User: My minibinder covers a patch of strands and neighboring loops on a nuclear transport factor 2 family protein from Variovorax.

Target: MGTTKPQTTNLSPAQALTPQAQGKRIHWSGGINAIEAQEGARQCFTLLHATFDAQGVLQWPRDEQQFIACGAGDYDRDLVALYTLVSFDGRVVGQRMFLGKPVPVIEIEALYRHSDCVQGDEKIPACYSGLLQPRKP

Starting binder: RHRRRFSRRKREILDHYVGSRYLEGLEEGERTGVTVDEVARSLAREYPDDYTPEELAAMLARLAARR

Here is the predicted structure of the unmutated complex.
Amino acid sequence: MGTTKPQTTNLSPAQALTPQAQGKRIHWSGGINAIEAQEGARQCFTLLHATFDAQGVLQWPRDEQQFIACGAGDYDRDLVALYTLVSFDGRVVGQRMFLGKPVPVIEIEALYRHSDCVQGDEKIPACYSGLLQPRKP
Amino acid sequence: RHRRRFSRRKREILDHYVGSRYLEGLEEGERTGVTVDEVARSLAREYPDDYTPEELAAMLARLAARR
């Protein structure tokens, strides 16, 4: 039992390629390297998995595992452009083949955008850090 | 000269992804007969605004030498 259950798992994207991972809640970060629109006003992003160390420094696990995150709605393309760093809260819902390799798929519950401002000098979309809400289908 | 200004974070993401794509292309090319130069040329065509030809070639050569 314990006191308070934290975010449920340190499950990595590579570990999420098992049946035991289905339905598990995760918190993953990554850089967007593909964007796909799907039927029913859904968007899917393919990401290269990244982590933050204890000092908050971005790290790239050696397995180079990718993952796919899908959600209902349509995120603003100025905010979720290629090579944008994002973090997701989500649930594992399956896997797909991407470029000949299996990758886990999550359903997005929350999407946090990290700023990628050059110098951070403007209130332009590239400078936004925060949760994103999709536009309704 | 038409380099897009990227944050360090965005550049890091791009470099990691392109490098991963290259190494996968070399691995597949060993099976299909596609040459190292063909894989590199395909990537250069895919990312024309993100790298100069010289920058991309230098990065890819380092990756190939490490294999």

What is that surface like?

Advisor: It mixes aromatic, aliphatic and polar groups. The binder's first helix lies across it, setting I13 among target G31, W60, Y83 and L85, while binder K10 and E24 form salt bridges with target D116 and K101. All structures and outcomes here are computed rather than measured, so real binding may differ.

User: Binder S7, in the loop before helix 1, rests against target D116. Would S7->I help or hurt the interaction?

Advisor: Hurt, by prediction. The binder has no reliable placement, so its new contacts are unknown. A branched hydrocarbon probably suits the neighboring carboxylate less than a small hydroxyl does.

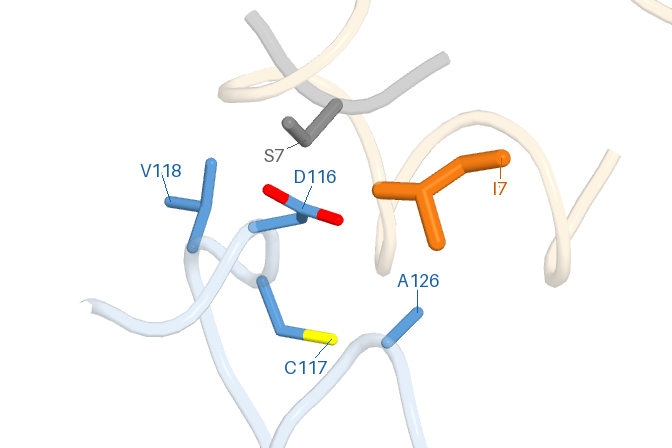
S7->I near target D116, C117 and V118, with the old side chain gray, the new one orange and target residues blue. Dashes in these pictures mark polar contacts in a single prediction; the discussion ignores those that don't recur across predictions.

User: In helix 1, R9 touches target L85 and hydrogen-bonds to the S115 backbone, while H16 leans on target W60. Does R9->P + H16->R bind better or worse than the start?

Advisor: Worse; predicted binding drops, and the docking is uncertain. Proline cannot replace arginine's side-chain hydrogen bonding, and position 16 loses its ring. Either could be responsible.

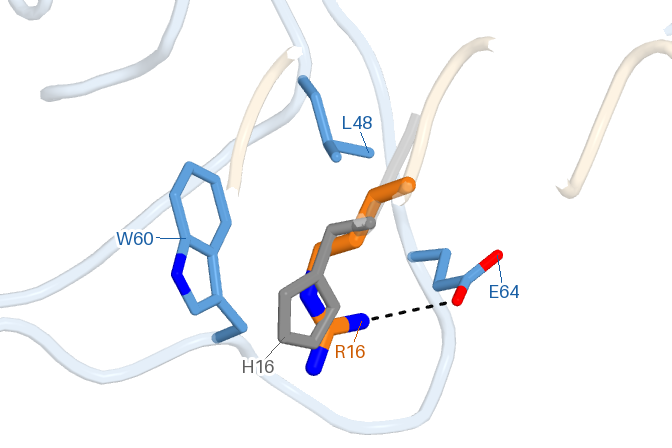
H16->R beside target L48, W60 and E64.

User: E12, also in helix 1, lies against target W60 and hydrogen-bonds to it. Is E12->W tolerated without loss of affinity?

Advisor: No, predicted affinity is lost, and no clear binding mode emerges. Tryptophan likely gives up the hydrogen bond while adding awkward bulk.

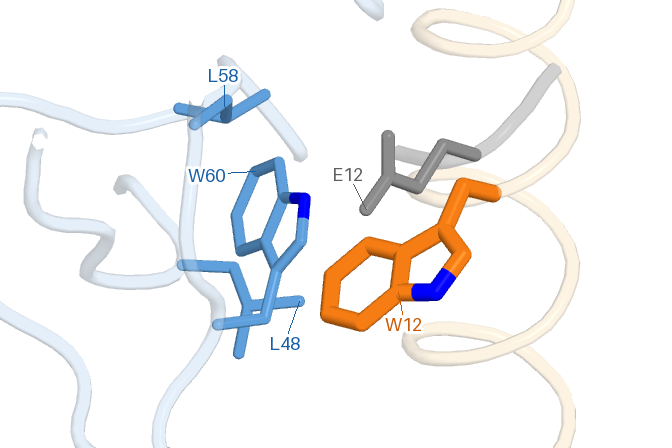
E12->W with target L48, L58 and W60.

User: Binder I13 nestles among target G31, W60, Y83 and L85; binder loop residue D50 has no lasting contact. Would I13->L + D50->M help or hurt?

Advisor: It is expected to hurt, and the complex is poorly defined. Leucine's different branching may fit that hollow badly, though an effect of M50 can't be excluded.

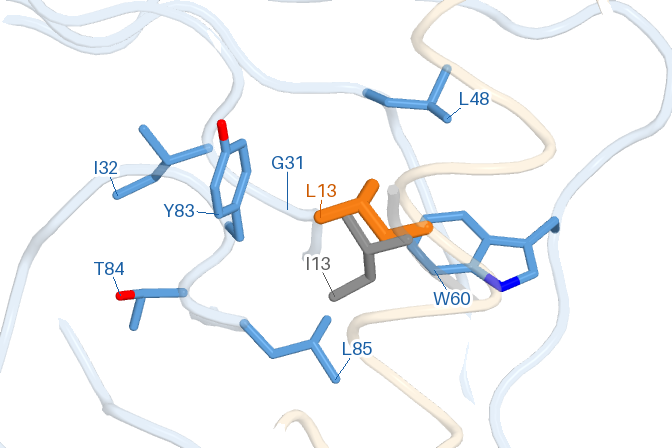
I13->L among target G31, W60, Y83 and L85.

User: I'm deciding whether to order R9->P + L14->R. On helix 1, R9 meets target L85 and S115, and L14 meets target Y83. Better or worse?

Advisor: Worse; modelled binding drops, with no dependable arrangement to inspect. Proline may disturb the start of the helix, and arginine puts charge at a hydrophobic contact, but neither is tested alone.

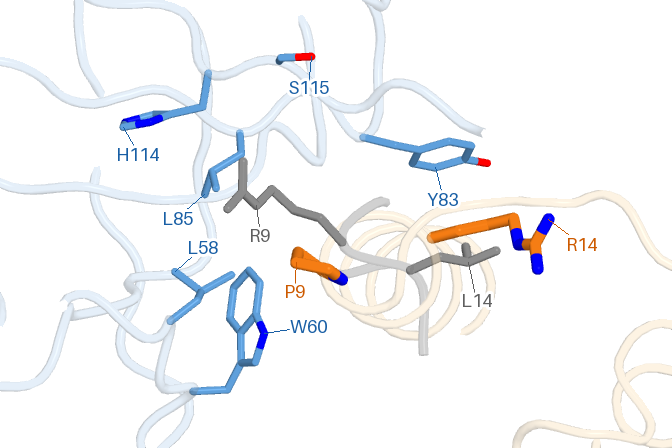
R9->P + L14->R near target Y83, L85 and S115.

User: Binder K10 lies along target Y83 and pairs with D116. Is K10->Y tolerated?

Advisor: No, computed affinity falls. The binder's position becomes unclear, plausibly because neutral tyrosine cannot keep the salt bridge.

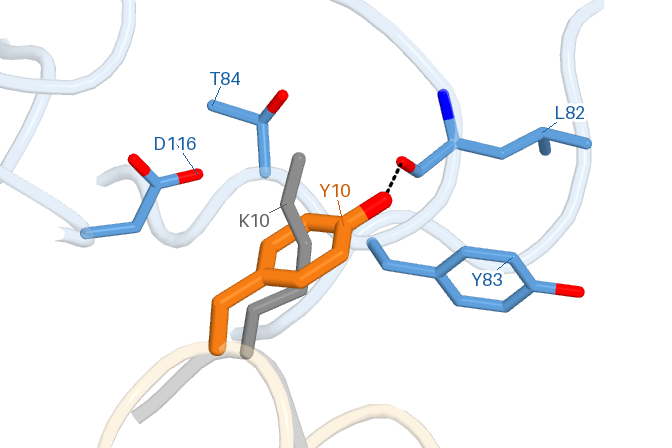
K10->Y beside target L82, Y83 and D116.

User: Binder S7 touches target D116, and Y47, in a binder loop, grazes target Y83. Would S7->D + Y47->I help or hurt?

Advisor: Hurt, the prediction says, so the start remains the current lead. The new contacts can't be trusted. Repulsion between binder D7 and target D116 is plausible, but losing the tyrosine may also matter.

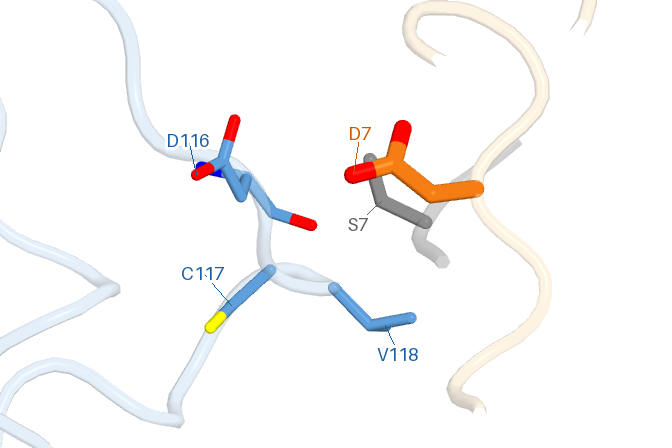
S7->D near target D116, C117 and V118.

User: Y17, on helix 1, contacts target N33. Does Y17->W bind better or worse than the current lead?

Advisor: Better; predicted binding improves, and this variant becomes the current lead. W17 keeps target N33 and adds Q66 and F98, while binder S20 gains contact with target L48. The larger indole seems to span strand residues that tyrosine cannot.

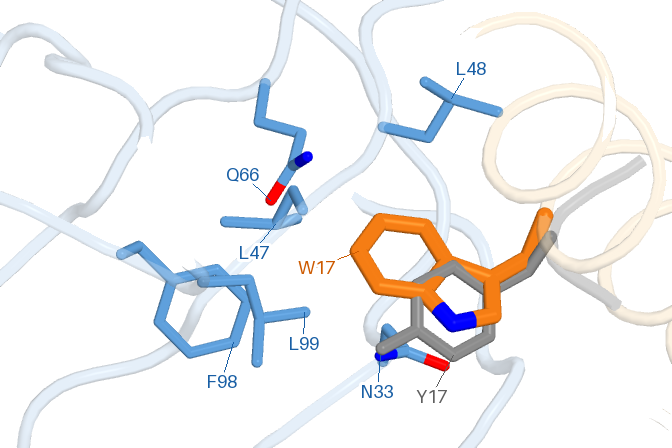
Y17->W with target N33, L48, Q66 and F98.

User: Binder loop residue F6 sits against target Y83, and L23 in helix 1 has no stable partner. Is F6->P + L23->M tolerated?

Advisor: No, predicted affinity is lost. Neither new residue holds a target contact, and binder K10 loses a hydrogen bond to the target's L82 backbone. Uncovering Y83 is a likely cause, though the mutations aren't separated.

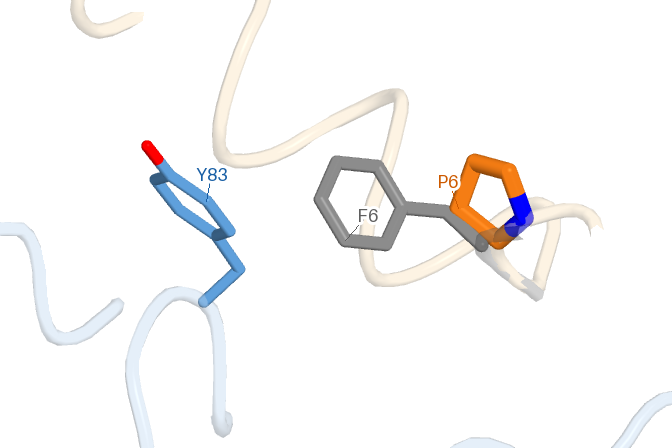
F6->P beside target Y83.

User: Binder S7 now touches target D116 and hydrogen-bonds to its backbone; binder W17 covers target N33, Q66 and F98. Would S7->N + W17->S help or hurt?

Advisor: Hurt, as modelled. N7 keeps serine's contacts and adds target V118, but S17 offers only a hydrogen bond to target N33, and binder S20 leaves target L48. The missing indole probably outweighs any gain.

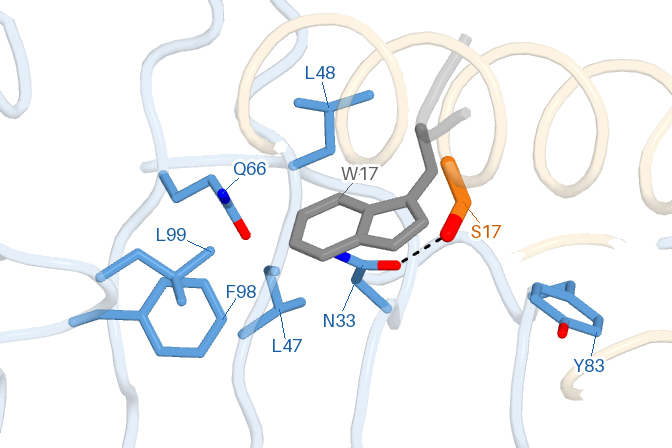
W17->S near target N33, L48, Q66 and F98.

User: Binder F6 touches target Y83, while E24 in helix 1 only brushes target Q66 in the current lead. Is F6->L + E24->I better or worse?

Advisor: Better; computed binding improves, and both mutations carry forward. L6 still meets Y83, I24 lies against target K101, and binder W17 adds target T46, although binder S7 loses its hydrogen bond to the D116 backbone. Isoleucine may suit the hydrocarbon stem of the lysine, but the credit belongs to the pair.

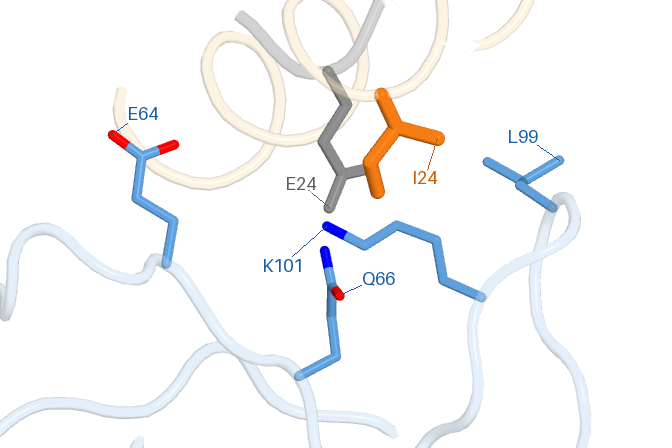
E24->I with target Q66, L99 and K101.

User: Binder K10 engages target Y83 and D116, and binder E12 rests on and hydrogen-bonds to target W60. Is K10->R + E12->D tolerated?

Advisor: Yes, with predicted affinity about unchanged, so the current lead stays. R10 retains the packing and salt bridge, and D12 retains both interactions with W60. Charge and hydrogen bonding appear to matter more here than exact length.

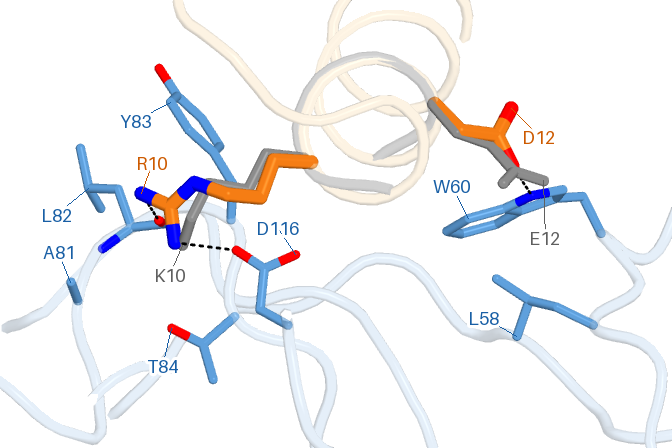
K10->R + E12->D beside target W60, Y83 and D116.

User: Binder W17 now spans target N33, T46, L48, Q66 and F98. Would W17->F help or hurt?

Advisor: Hurt, by a large predicted margin. F17 reaches only N33, and binder E12 no longer rests on target W60. Aromatic character alone seems insufficient without tryptophan's breadth.

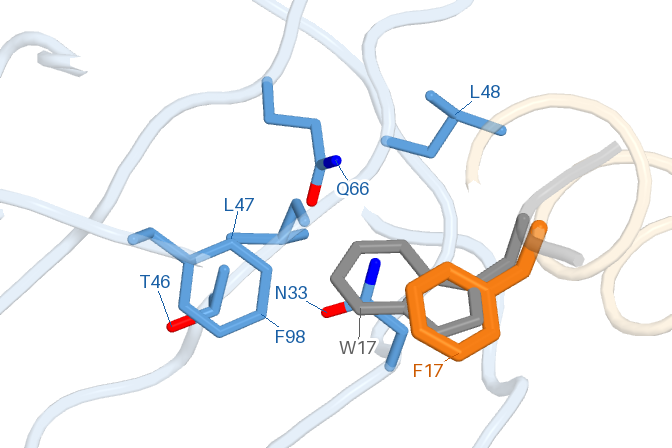
W17->F among target N33, T46, L48, Q66 and F98.

User: Binder H16 leans on target W60, and R66 in helix 3 sits near the similarly charged target R62. Does H16->I + R66->W bind better or worse?

Advisor: Far worse; expected binding drops sharply, and the binder finds no convincing orientation. Any relief of repulsion fails to compensate. Histidine's ring may be important against W60, but binder W66 could be disruptive too.

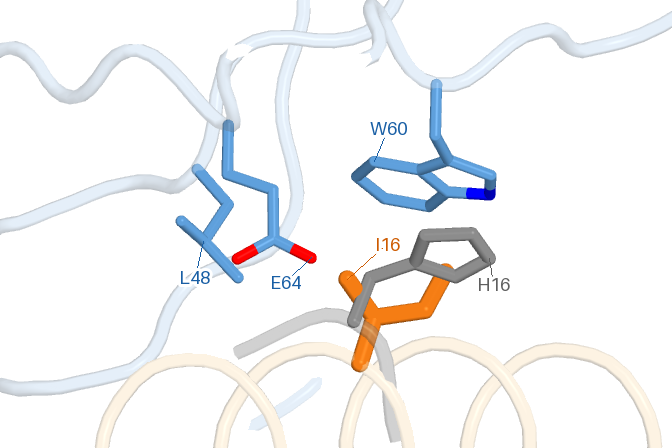
H16->I near target L48, W60 and E64.

User: Binder I13 still sits among target G31, W60, Y83 and L85, with binder Y47 skimming Y83. Is I13->Q + Y47->A tolerated?

Advisor: No, much of the predicted affinity is lost, and the bound geometry is unresolved. Burying a polar amide in that largely nonpolar hollow is probably costly, and trimming Y47 might also loosen the binder's fold.

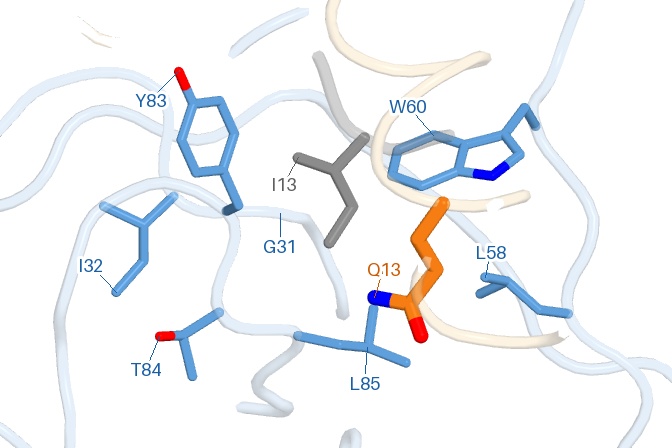
I13->Q among target G31, W60, Y83 and L85.

User: Neither V36 in helix 2 nor P53 in helix 3 consistently touches the target. Would V36->A + P53->L help or hurt?

Advisor: Help, according to the prediction, and both join the current lead. They stay off the interface, yet binder W17 gains target L47, binder L23 gains E64, and binder I24 gains F98. A change in the helical bundle may seat helix 1 better, though that is indirect inference.

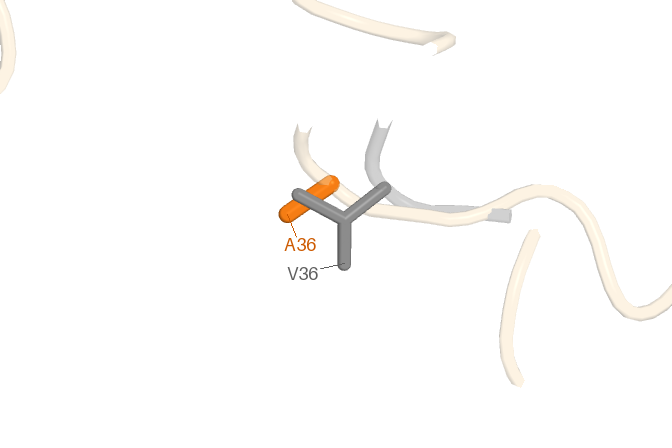
V36->A, with no target residue close enough to be drawn.

User: I'm considering I13->E + W17->I. Binder I13 fills the hollow at target G31, W60, Y83 and L85, and binder W17 covers target N33, T46, L47, L48, Q66 and F98. Better or worse than the current lead?

Advisor: Far worse; predicted binding falls steeply, leaving no credible binding mode. The variant probably buries a charge while shrinking a broad contact, and the two costs can't be separated.

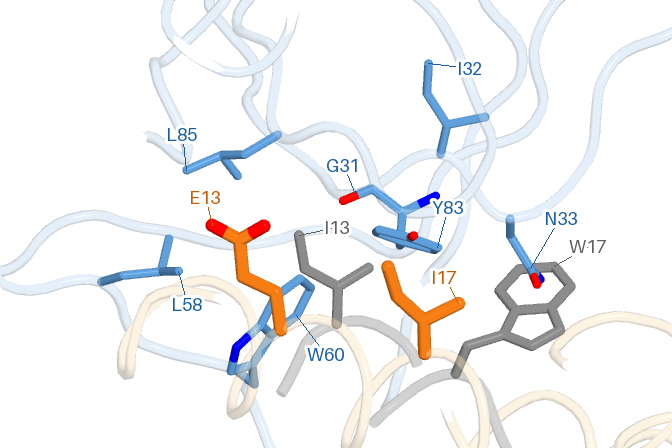
I13->E + W17->I near target G31, N33, W60, Y83 and L85.

User: Binder W17 lies across that same patch of target strands, and the binder's terminal R67 has a backbone hydrogen bond with target R62. Is W17->T + R67->D tolerated?

Advisor: No, modelled affinity is lost. T17 keeps only target N33, and D67 scarcely reaches R62. Binder L6, S7 and R21 lose interactions with target Y83, D116 and F98, respectively, and binder R66 approaches the positive R62. New contacts from binder R9 and K10 to target D116 and T84 don't make up the difference. Threonine is likely too small, although D67 may contribute.

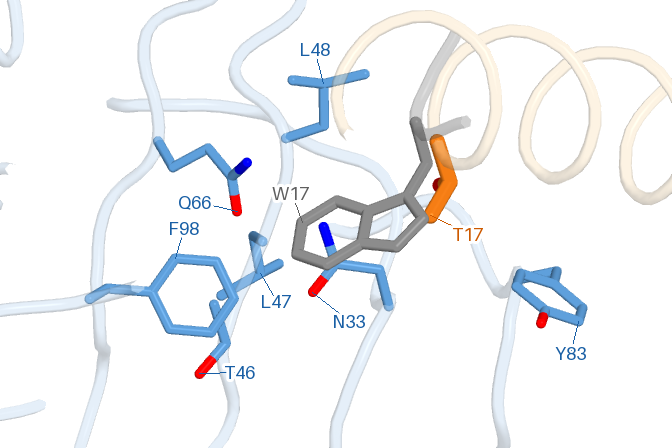
W17->T with target N33, T46, L48, Q66 and F98.

User: E30, in helix 1, has no regular contact with the target. Would E30->R help or hurt?

Advisor: Help, by prediction, and the mutation is kept. R30 has no steady partner on the target either, so contacts don't explain the gain.

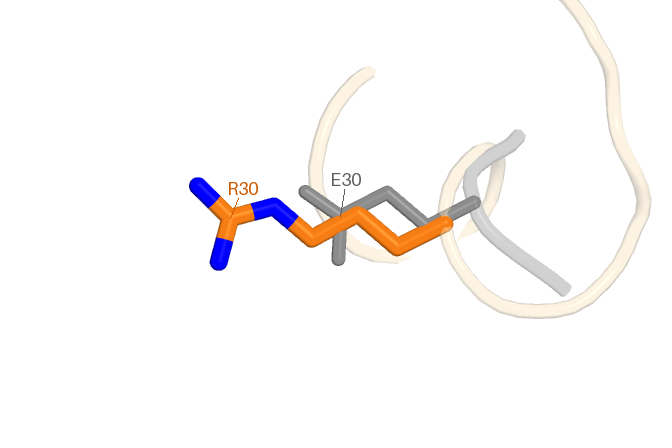
E30->R, with no target residue near enough to show.

User: Which design comes out best overall?

Advisor: The one carrying F6->L + Y17->W + E24->I + E30->R + V36->A + P53->L. It is predicted to bind far better than the start, with a confidently modelled interface.

Final binder: RHRRRLSRRKREILDHWVGSRYLIGLEEGRRTGVTADEVARSLAREYPDDYTLEELAAMLARLAARR

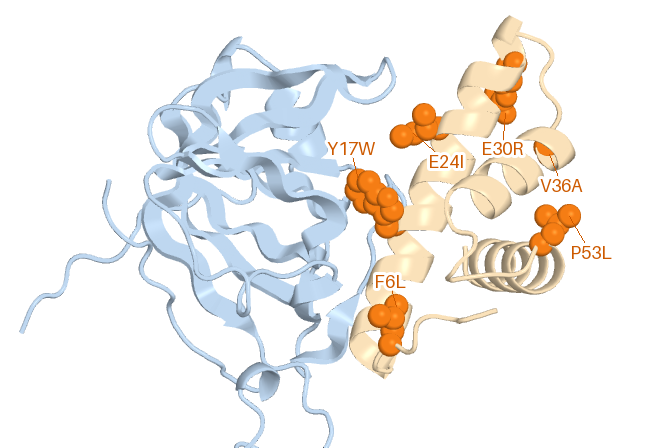
The final complex, with the target pale blue, the binder pale orange and side chains that differ from the start as orange spheres.

User: What does this target want from a binder?

Advisor: The predictions favor a helix with two hydrophobic anchors. Tryptophan at binder position 17 covers target N33, T46, L47, Q66 and F98. Isoleucine at 13 fits among target G31, W60, Y83 and L85, though its evidence comes only from paired mutations.

Around them, they favor a positive residue at 10 for target D116, an acidic one at 12 and probably histidine at 16 for target W60, and arginine at 9 for target L85 and S115. The best design also has leucines at 6 and 14 against target Y83, and isoleucine at 24 against target F98 and K101. Positions away from the interface can matter as well.

The predictions disfavor smaller side chains at 17, bulky aromatics at 10 or 12, and isoleucine in place of the small polar residue at 7. With less certainty, they also argue against polar or charged groups at 13, an acid at 7, and proline at 6 or 9.